Designing an antibody against a DUF4939 domain-containing protein

How can an antibody cover greasy aromatic side chains while satisfying the charges and backbone groups beside them? That is the problem posed by this largely helical site on a DUF4939 domain-containing protein from Cyprinoidei.

Target sequence: MARPASFSGEAALCSGFLLQCSLYLEMQPHLFVTDRAKVSFIISLLSGRALQWAEALWTAQSPQIHSLEGFVKHFREVFGQSTTE

Starting antibody Fv: VH: EVQLVESGGGVVQPGRSLRLSCAASEFTFSDYNMHWVRQAPGKGLEWVALIFYDGSKKYYADSVKGRFTISRDNSKNTLYLQMNSLRAEDTAVYYCARFVYFSPDYEENMDVWGQGTTVTVSS VL: EIVMTQSPAFMSATPGDKVNISCKASQDVLHLVNWYQQKPGEAAIFIIQESKILLPGISPRFSGSGYGTDFTLTINNIESEDAAYYFCLQIFSKPWTFGGGTKVEIK

Folding the sequences together gives this model.
Amino acid sequence: MARPASFSGEAALCSGFLLQCSLYLEMQPHLFVTDRAKVSFIISLLSGRALQWAEALWTAQSPQIHSLEGFVKHFREVFGQSTTE
Amino acid sequence: EVQLVESGGGVVQPGRSLRLSCAASEFTFSDYNMHWVRQAPGKGLEWVALIFYDGSKKYYADSVKGRFTISRDNSKNTLYLQMNSLRAEDTAVYYCARFVYFSPDYEENMDVWGQGTTVTVSS
Amino acid sequence: EIVMTQSPAFMSATPGDKVNISCKASQDVLHLVNWYQQKPGEAAIFIIQESKILLPGISPRFSGSGYGTDFTLTINNIESEDAAYYFCLQIFSKPWTFGGGTKVEIK
């Protein structure tokens, strides 16, 4: 299965990027056993301002405490298209 | 619940050294990056140092770089700040902090978890 | 290091006012600015994450905005319990740097 394309922070591309990551992770369950491994994989695909954000994140908190669900929710809040809640 | 308790503050002369400790409890200390933040009397907050959860990387404010060393002992759940060549401008309350950054389900704010420990540098 | 300049240093407000506090970064920090509230004799509490994200448990009267170099904390319908120091913090690059703070008093 082809690796997802990198993500640099464009809001219109956020949902598609996360879907591609989710599918890739699901097809490779033996490589991505823990949420830390899954989050690390997503970060490895980041570039530009998204990568700068991830570095700040790494400084603030250890990736060992990230759940995949929590990371994805936060990622959508930062880079996703705004919705009124 | 989660606690951070600082100790080791005191009154010292310029050029001397102090070592601060921060005892952590009620969480898995080795999972978290840890920070030191200080506040001079009547002044704002200043970030001082950061150490990664495994001790692999350390970062410092320019005002303390080369004089202070952050370290941790995960087997003792303890964070340390070795402060050498102390100056009058290092006089402050020193807080250790754990940040909870990724959990929108957490209601915790940026944590300065302890009461702080006071360092006074005067001749 | 990145300098965070807060203004005003001090303000006095009447209950019900809308209050804006400015924080300007010396260089582009993206949206990576946090806001903190500190009441006298207390540790600071985290109120706004990454320019605009309101933390759970924080009154919806608080909001934040900004990107790049100019950031604003807004307190709508200010109340007497909001009297405090307010600080911005950039987390874009080490060393992290706080703004000088804004003291808000309520008449």

All structures and binding effects here are computed predictions, not laboratory measurements. Numbering runs sequentially along each chain, without an antibody scheme. Each design is made from, and compared with, the best so far, called the template.

1. Is it true that heavy-chain D31T with light-chain L32Y would leave binding unaffected? Result: No, predicted binding drops sharply. In the template, heavy-chain D31 contacts target S62 and I65, and light-chain L32 rests against target W53 and A56. The variant has no reliable pose, so neither edit can be singled out.

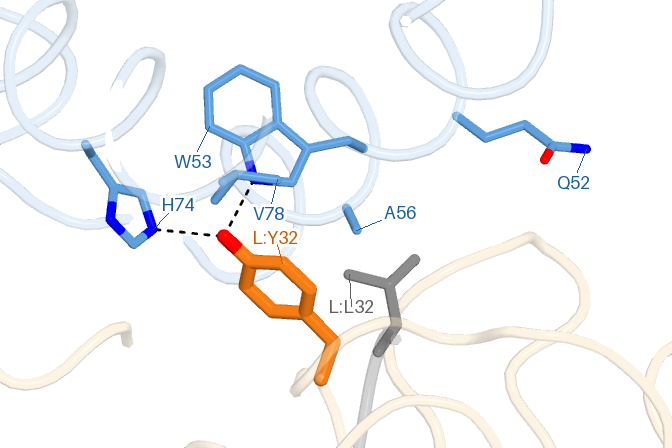
Light-chain L32Y near target W53 and A56, with the old side chain gray, the new one orange and target residues blue. Here and below, any dashes link polar atoms that lie close in one sampled model; the discussion ignores those that don't recur across predictions.

2. Is a design with heavy-chain L50V and F102L expected to keep, gain or lose binding? Result: Likely to keep it. Valine sits more snugly against target T59, while the new leucine, like the phenylalanine, only grazes target Q61 and H74. The template stays.

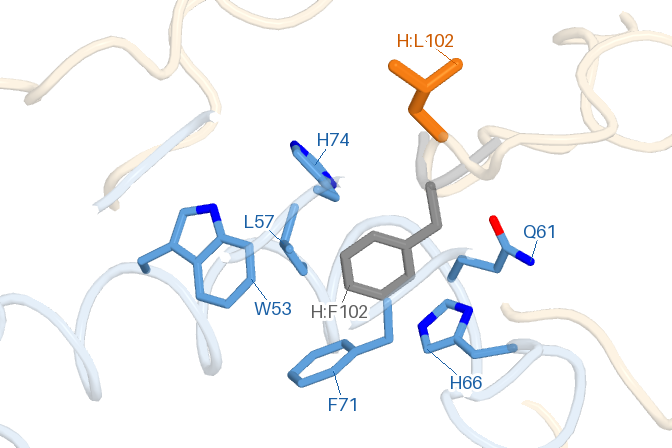
Heavy-chain F102L near target Q61 and H74.

3. Would light-chain H31Y with W96A be a step backward? Result: Yes, predicted binding worsens greatly. The original histidine meets target V78, and the tryptophan covers target T59 and A60. No dependable pose emerges; losing the broad tryptophan ring is a plausible cause, though untested alone.

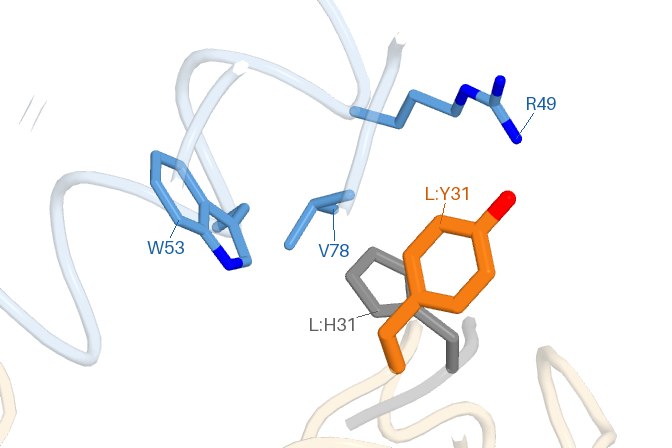
Light-chain H31Y near target R49, W53 and V78.

4. Would heavy-chain F99G with F102L leave binding unaffected? Result: No, computed binding falls steeply, and the pose is uncertain. Since design 2 tolerates F102L, suspicion falls on F99G. That phenylalanine only brushes target A60 and Q61, so it may instead support the antibody's loop.

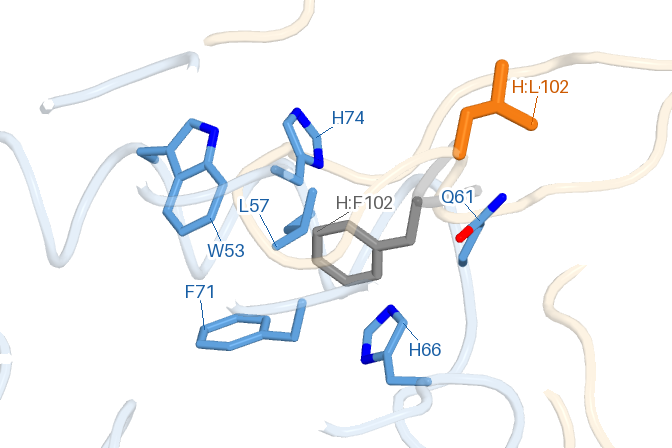
Heavy-chain F102L, laid onto the template's pose, near target Q61 and H74.

5. Should light-chain L30F with F92L keep, gain or lose binding? Result: Likely to gain, the prediction says, and this becomes the template. Light-chain position 30 extends its reach from target R49 to W53, V78 and F79, suggesting that a flat ring suits this hydrophobic patch. Light-chain 92 still meets target Q52. The pose shifts, shedding heavy-chain contacts with target W58, S62 and I65.

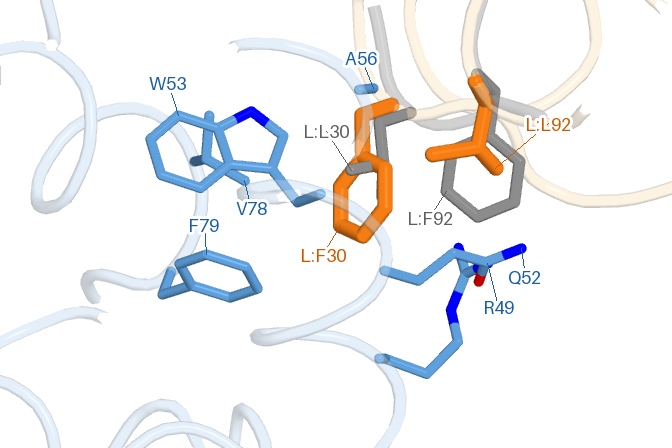
Light-chain L30F and F92L near target R49, Q52, W53, V78 and F79, with the old binder laid onto the new pose.

6. Would heavy-chain Y53S with Y101L be a step backward? Result: No, a predicted step forward, and both edits join the template. Serine gives up a faint touch on target Q61. Leucine keeps the backbone-to-backbone hydrogen bond with target A60 and lies against A60 and S62, where tyrosine meets L57, S62 and P63. These contacts do not clearly explain the gain.

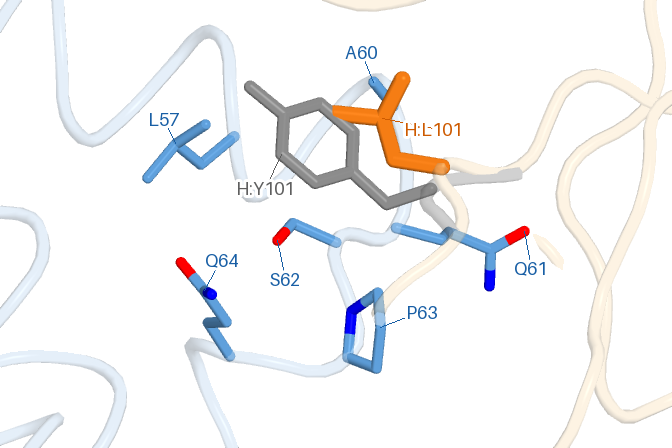
Heavy-chain Y101L near target L57, A60, S62 and P63.

7. Is it true that light-chain F30L with L32W would leave binding unaffected? Result: No, modelled binding drops sharply. Tryptophan firms up marginal contacts with target W53, A56 and L57, but leucine at light-chain 30 loses target V78 and F79. The added bulk apparently cannot compensate, or is itself unwelcome.

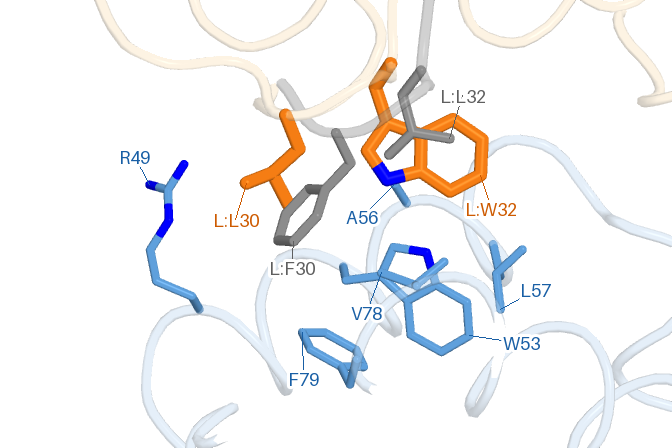
Light-chain F30L and L32W near target W53, A56, V78 and F79.

8. Are light-chain F30L, L92Y and K94S together expected to keep, gain or lose binding? Result: A large loss is expected. The edits disturb the ring on the hydrophobic patch, a contact with target Q52 and a hydrogen bond to target T59. Without a trustworthy pose, the new contacts are unknown.

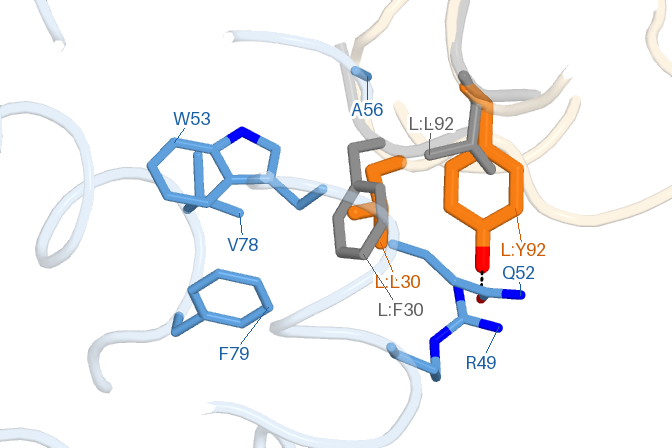
Light-chain F30L and L92Y near target R49, Q52 and W53.

9. Would light-chain F30M with I91M set this binder back? Result: Yes, predicted binding is far worse. Methionine at light-chain 30 keeps target R49, W53 and F79 but misses V78, while light-chain 91 remains peripheral. Heavy-chain contacts rearrange too: N33 gains a hydrogen bond to target W58, and L101 loses its bond with target A60. A flexible chain may be a poor substitute for the ring.

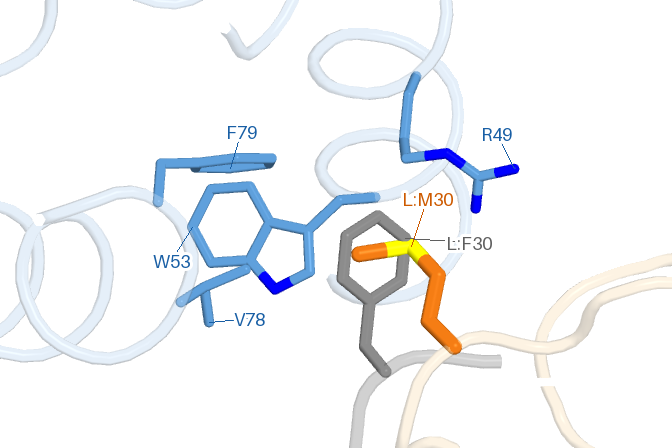
Light-chain F30M near target R49, W53, V78 and F79.

10. Would heavy-chain F99Y and S103F with light-chain I91L leave binding unchanged? Result: No, predicted binding drops. Tyrosine settles against target A60, the new phenylalanine adds target Q64 to an existing P63 contact, and leucine stays marginal. The extra contact leaves the loss unexplained.

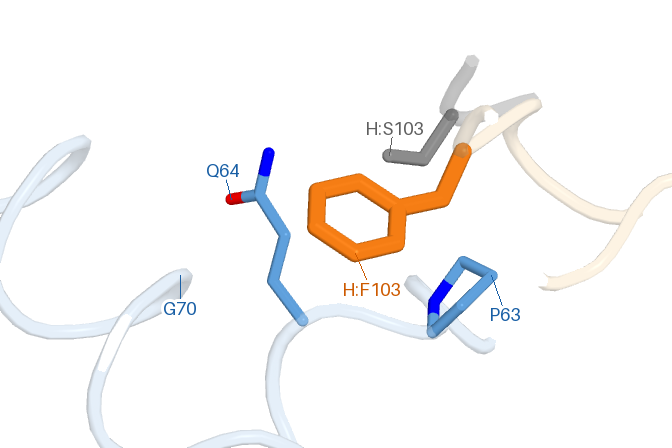
Heavy-chain S103F near target P63 and Q64.

11. Should heavy-chain D31H and F102Y with light-chain H31D keep, gain or lose binding? Result: A gain is predicted, and all three enter the template. Light-chain 31, lacking a steady partner beforehand, now hydrogen-bonds to target H74, and light-chain L32 closes onto target W53. The edited heavy-chain positions keep their contacts. A carboxylate is a good acceptor for histidine, so the new bond may explain the gain, though no edit is isolated.

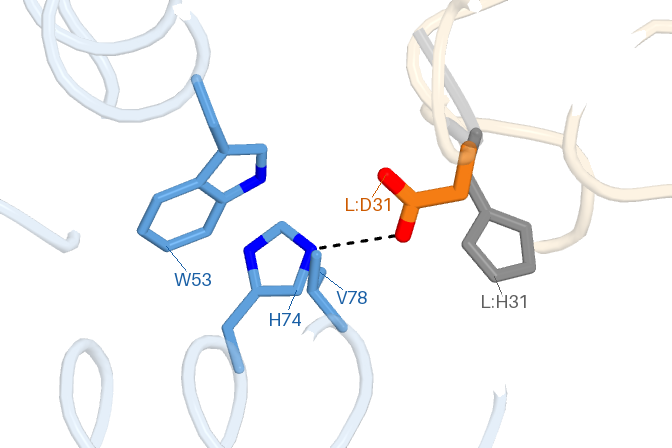
Light-chain H31D near target W53, H74 and V78.

12. Would heavy-chain D105Y with light-chain D28Y and F30Y be a step backward? Result: Yes, computed binding worsens greatly, with no settled pose. Heavy-chain D105 has no steady target contact, but light-chain D28 forms a salt bridge with target R49 that tyrosine cannot replace. A hydroxyl at light-chain 30 may also suit the hydrophobic patch poorly.

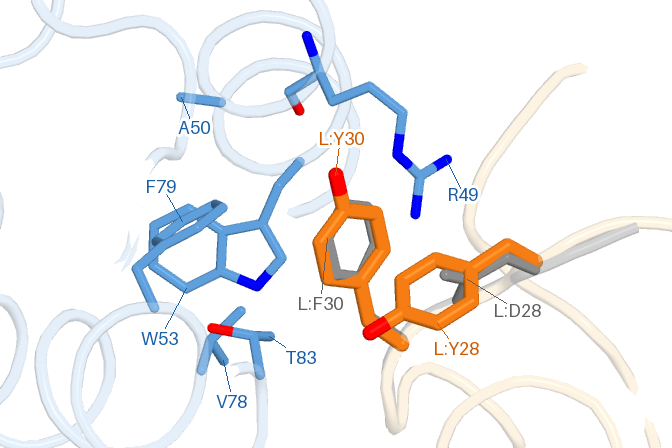
Light-chain F30Y and D28Y, laid onto the template's pose, near target R49, W53 and F79.

13. Is it true that light-chain F30L with D31G would leave binding unaffected? Result: No, modelled binding drops. Leucine retains only target W53 from the patch, and glycine loses the bond to target H74. Light-chain E50 bonds to that histidine instead, apparently without making up the difference.

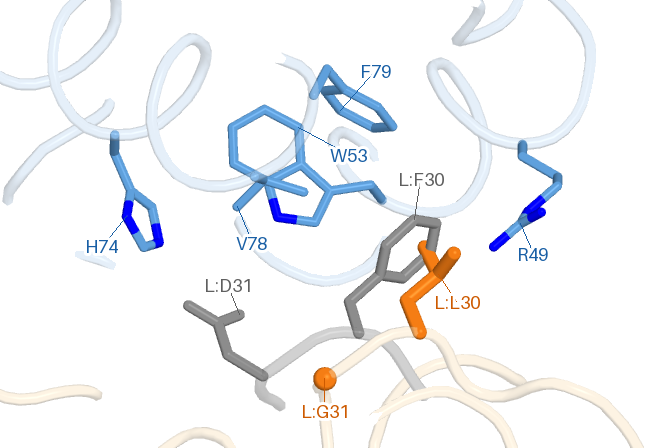
Light-chain F30L and D31G near target W53, H74 and V78.

14. Is heavy-chain N33D with light-chain K94R expected to keep, gain or lose binding? Result: A heavy loss is predicted. Aspartate loses the hydrogen bond to target T59's backbone, plausibly because it lacks asparagine's amide donor. Arginine keeps lysine's charge but neither its salt bridge with target E55 nor its bond to T59. Light-chain W96 also slips off that threonine.

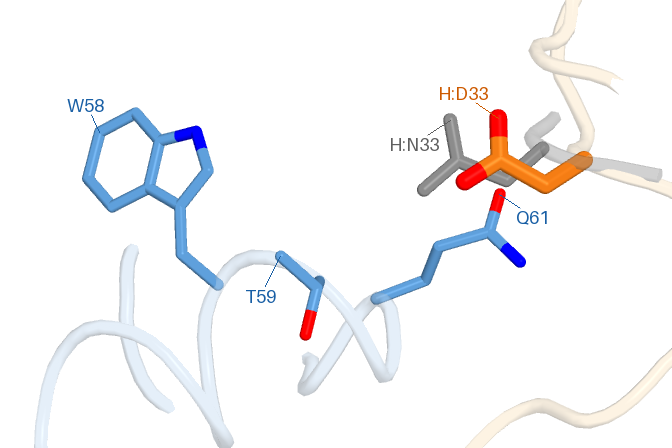
Heavy-chain N33D near target W58, T59 and Q61.

15. Would heavy-chain F52S with F99N be a step backward? Result: Yes, predicted binding is far weaker, and no reliable pose forms. The template's two rings merely skim target T59, A60 and Q61, so direct contacts explain little. As in design 4, the loops may lose internal support.

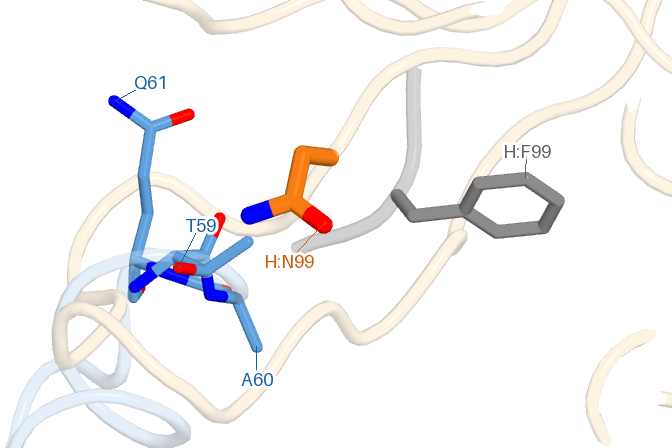
Heavy-chain F99N, laid onto the template's pose, near target T59, A60 and Q61.

16. Would heavy-chain L101I with light-chain F30S and D31E leave binding unaffected? Result: No, computed binding falls steeply. The template residues engage target A60 and S62, the hydrophobic patch, and target H74, respectively. The variant's placement is uncertain, but trading a ring for small, polar serine is the most drastic change and a reasonable suspect.

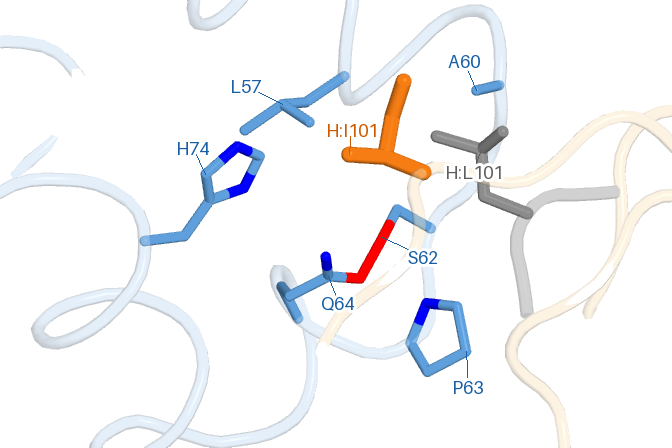
Heavy-chain L101I near target A60, S62 and P63.

Design 11 is the best overall, with far better predicted binding than the start and a confidently modelled interface. It carries heavy-chain D31H, Y53S, Y101L and F102Y, and light-chain L30F, H31D and F92L.

Final sequence: VH: EVQLVESGGGVVQPGRSLRLSCAASEFTFSHYNMHWVRQAPGKGLEWVALIFSDGSKKYYADSVKGRFTISRDNSKNTLYLQMNSLRAEDTAVYYCARFVLYSPDYEENMDVWGQGTTVTVSS VL: EIVMTQSPAFMSATPGDKVNISCKASQDVFDLVNWYQQKPGEAAIFIIQESKILLPGISPRFSGSGYGTDFTLTINNIESEDAAYYFCLQILSKPWTFGGGTKVEIK

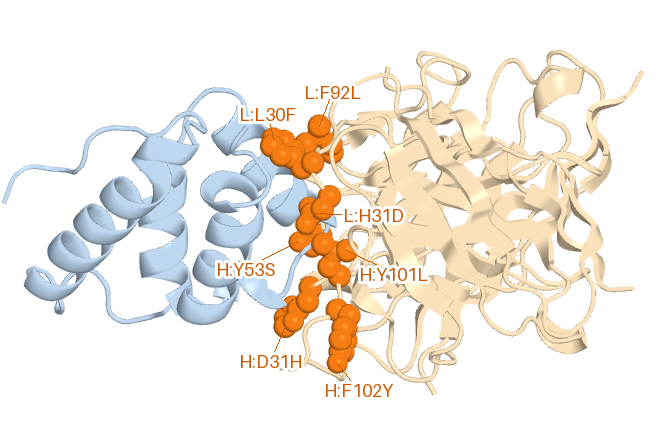
The final complex, with the target pale blue, the binder pale orange and side chains that differ from the start as orange spheres.

What does this target want from a binder? The predictions favor phenylalanine at light-chain 30, spanning target R49, W53, V78 and F79. Aspartates flank it, with light-chain D28 pairing with target R49 and light-chain D31 with target H74. Around target T59, they favor an amide at heavy-chain 33, a broad ring at light-chain 96 and a lysine at light-chain 94 that also reaches target E55. Heavy-chain H31 and L101 add backbone hydrogen bonds with target Q61 and A60, respectively.

Because edits come in groups, what to avoid is an inference. The predictions disfavor designs that replace light-chain F30, put an aromatic at light-chain 32, alter heavy-chain F99 despite its slight contact, or disturb the polar partners of target T59, even with similar side chains.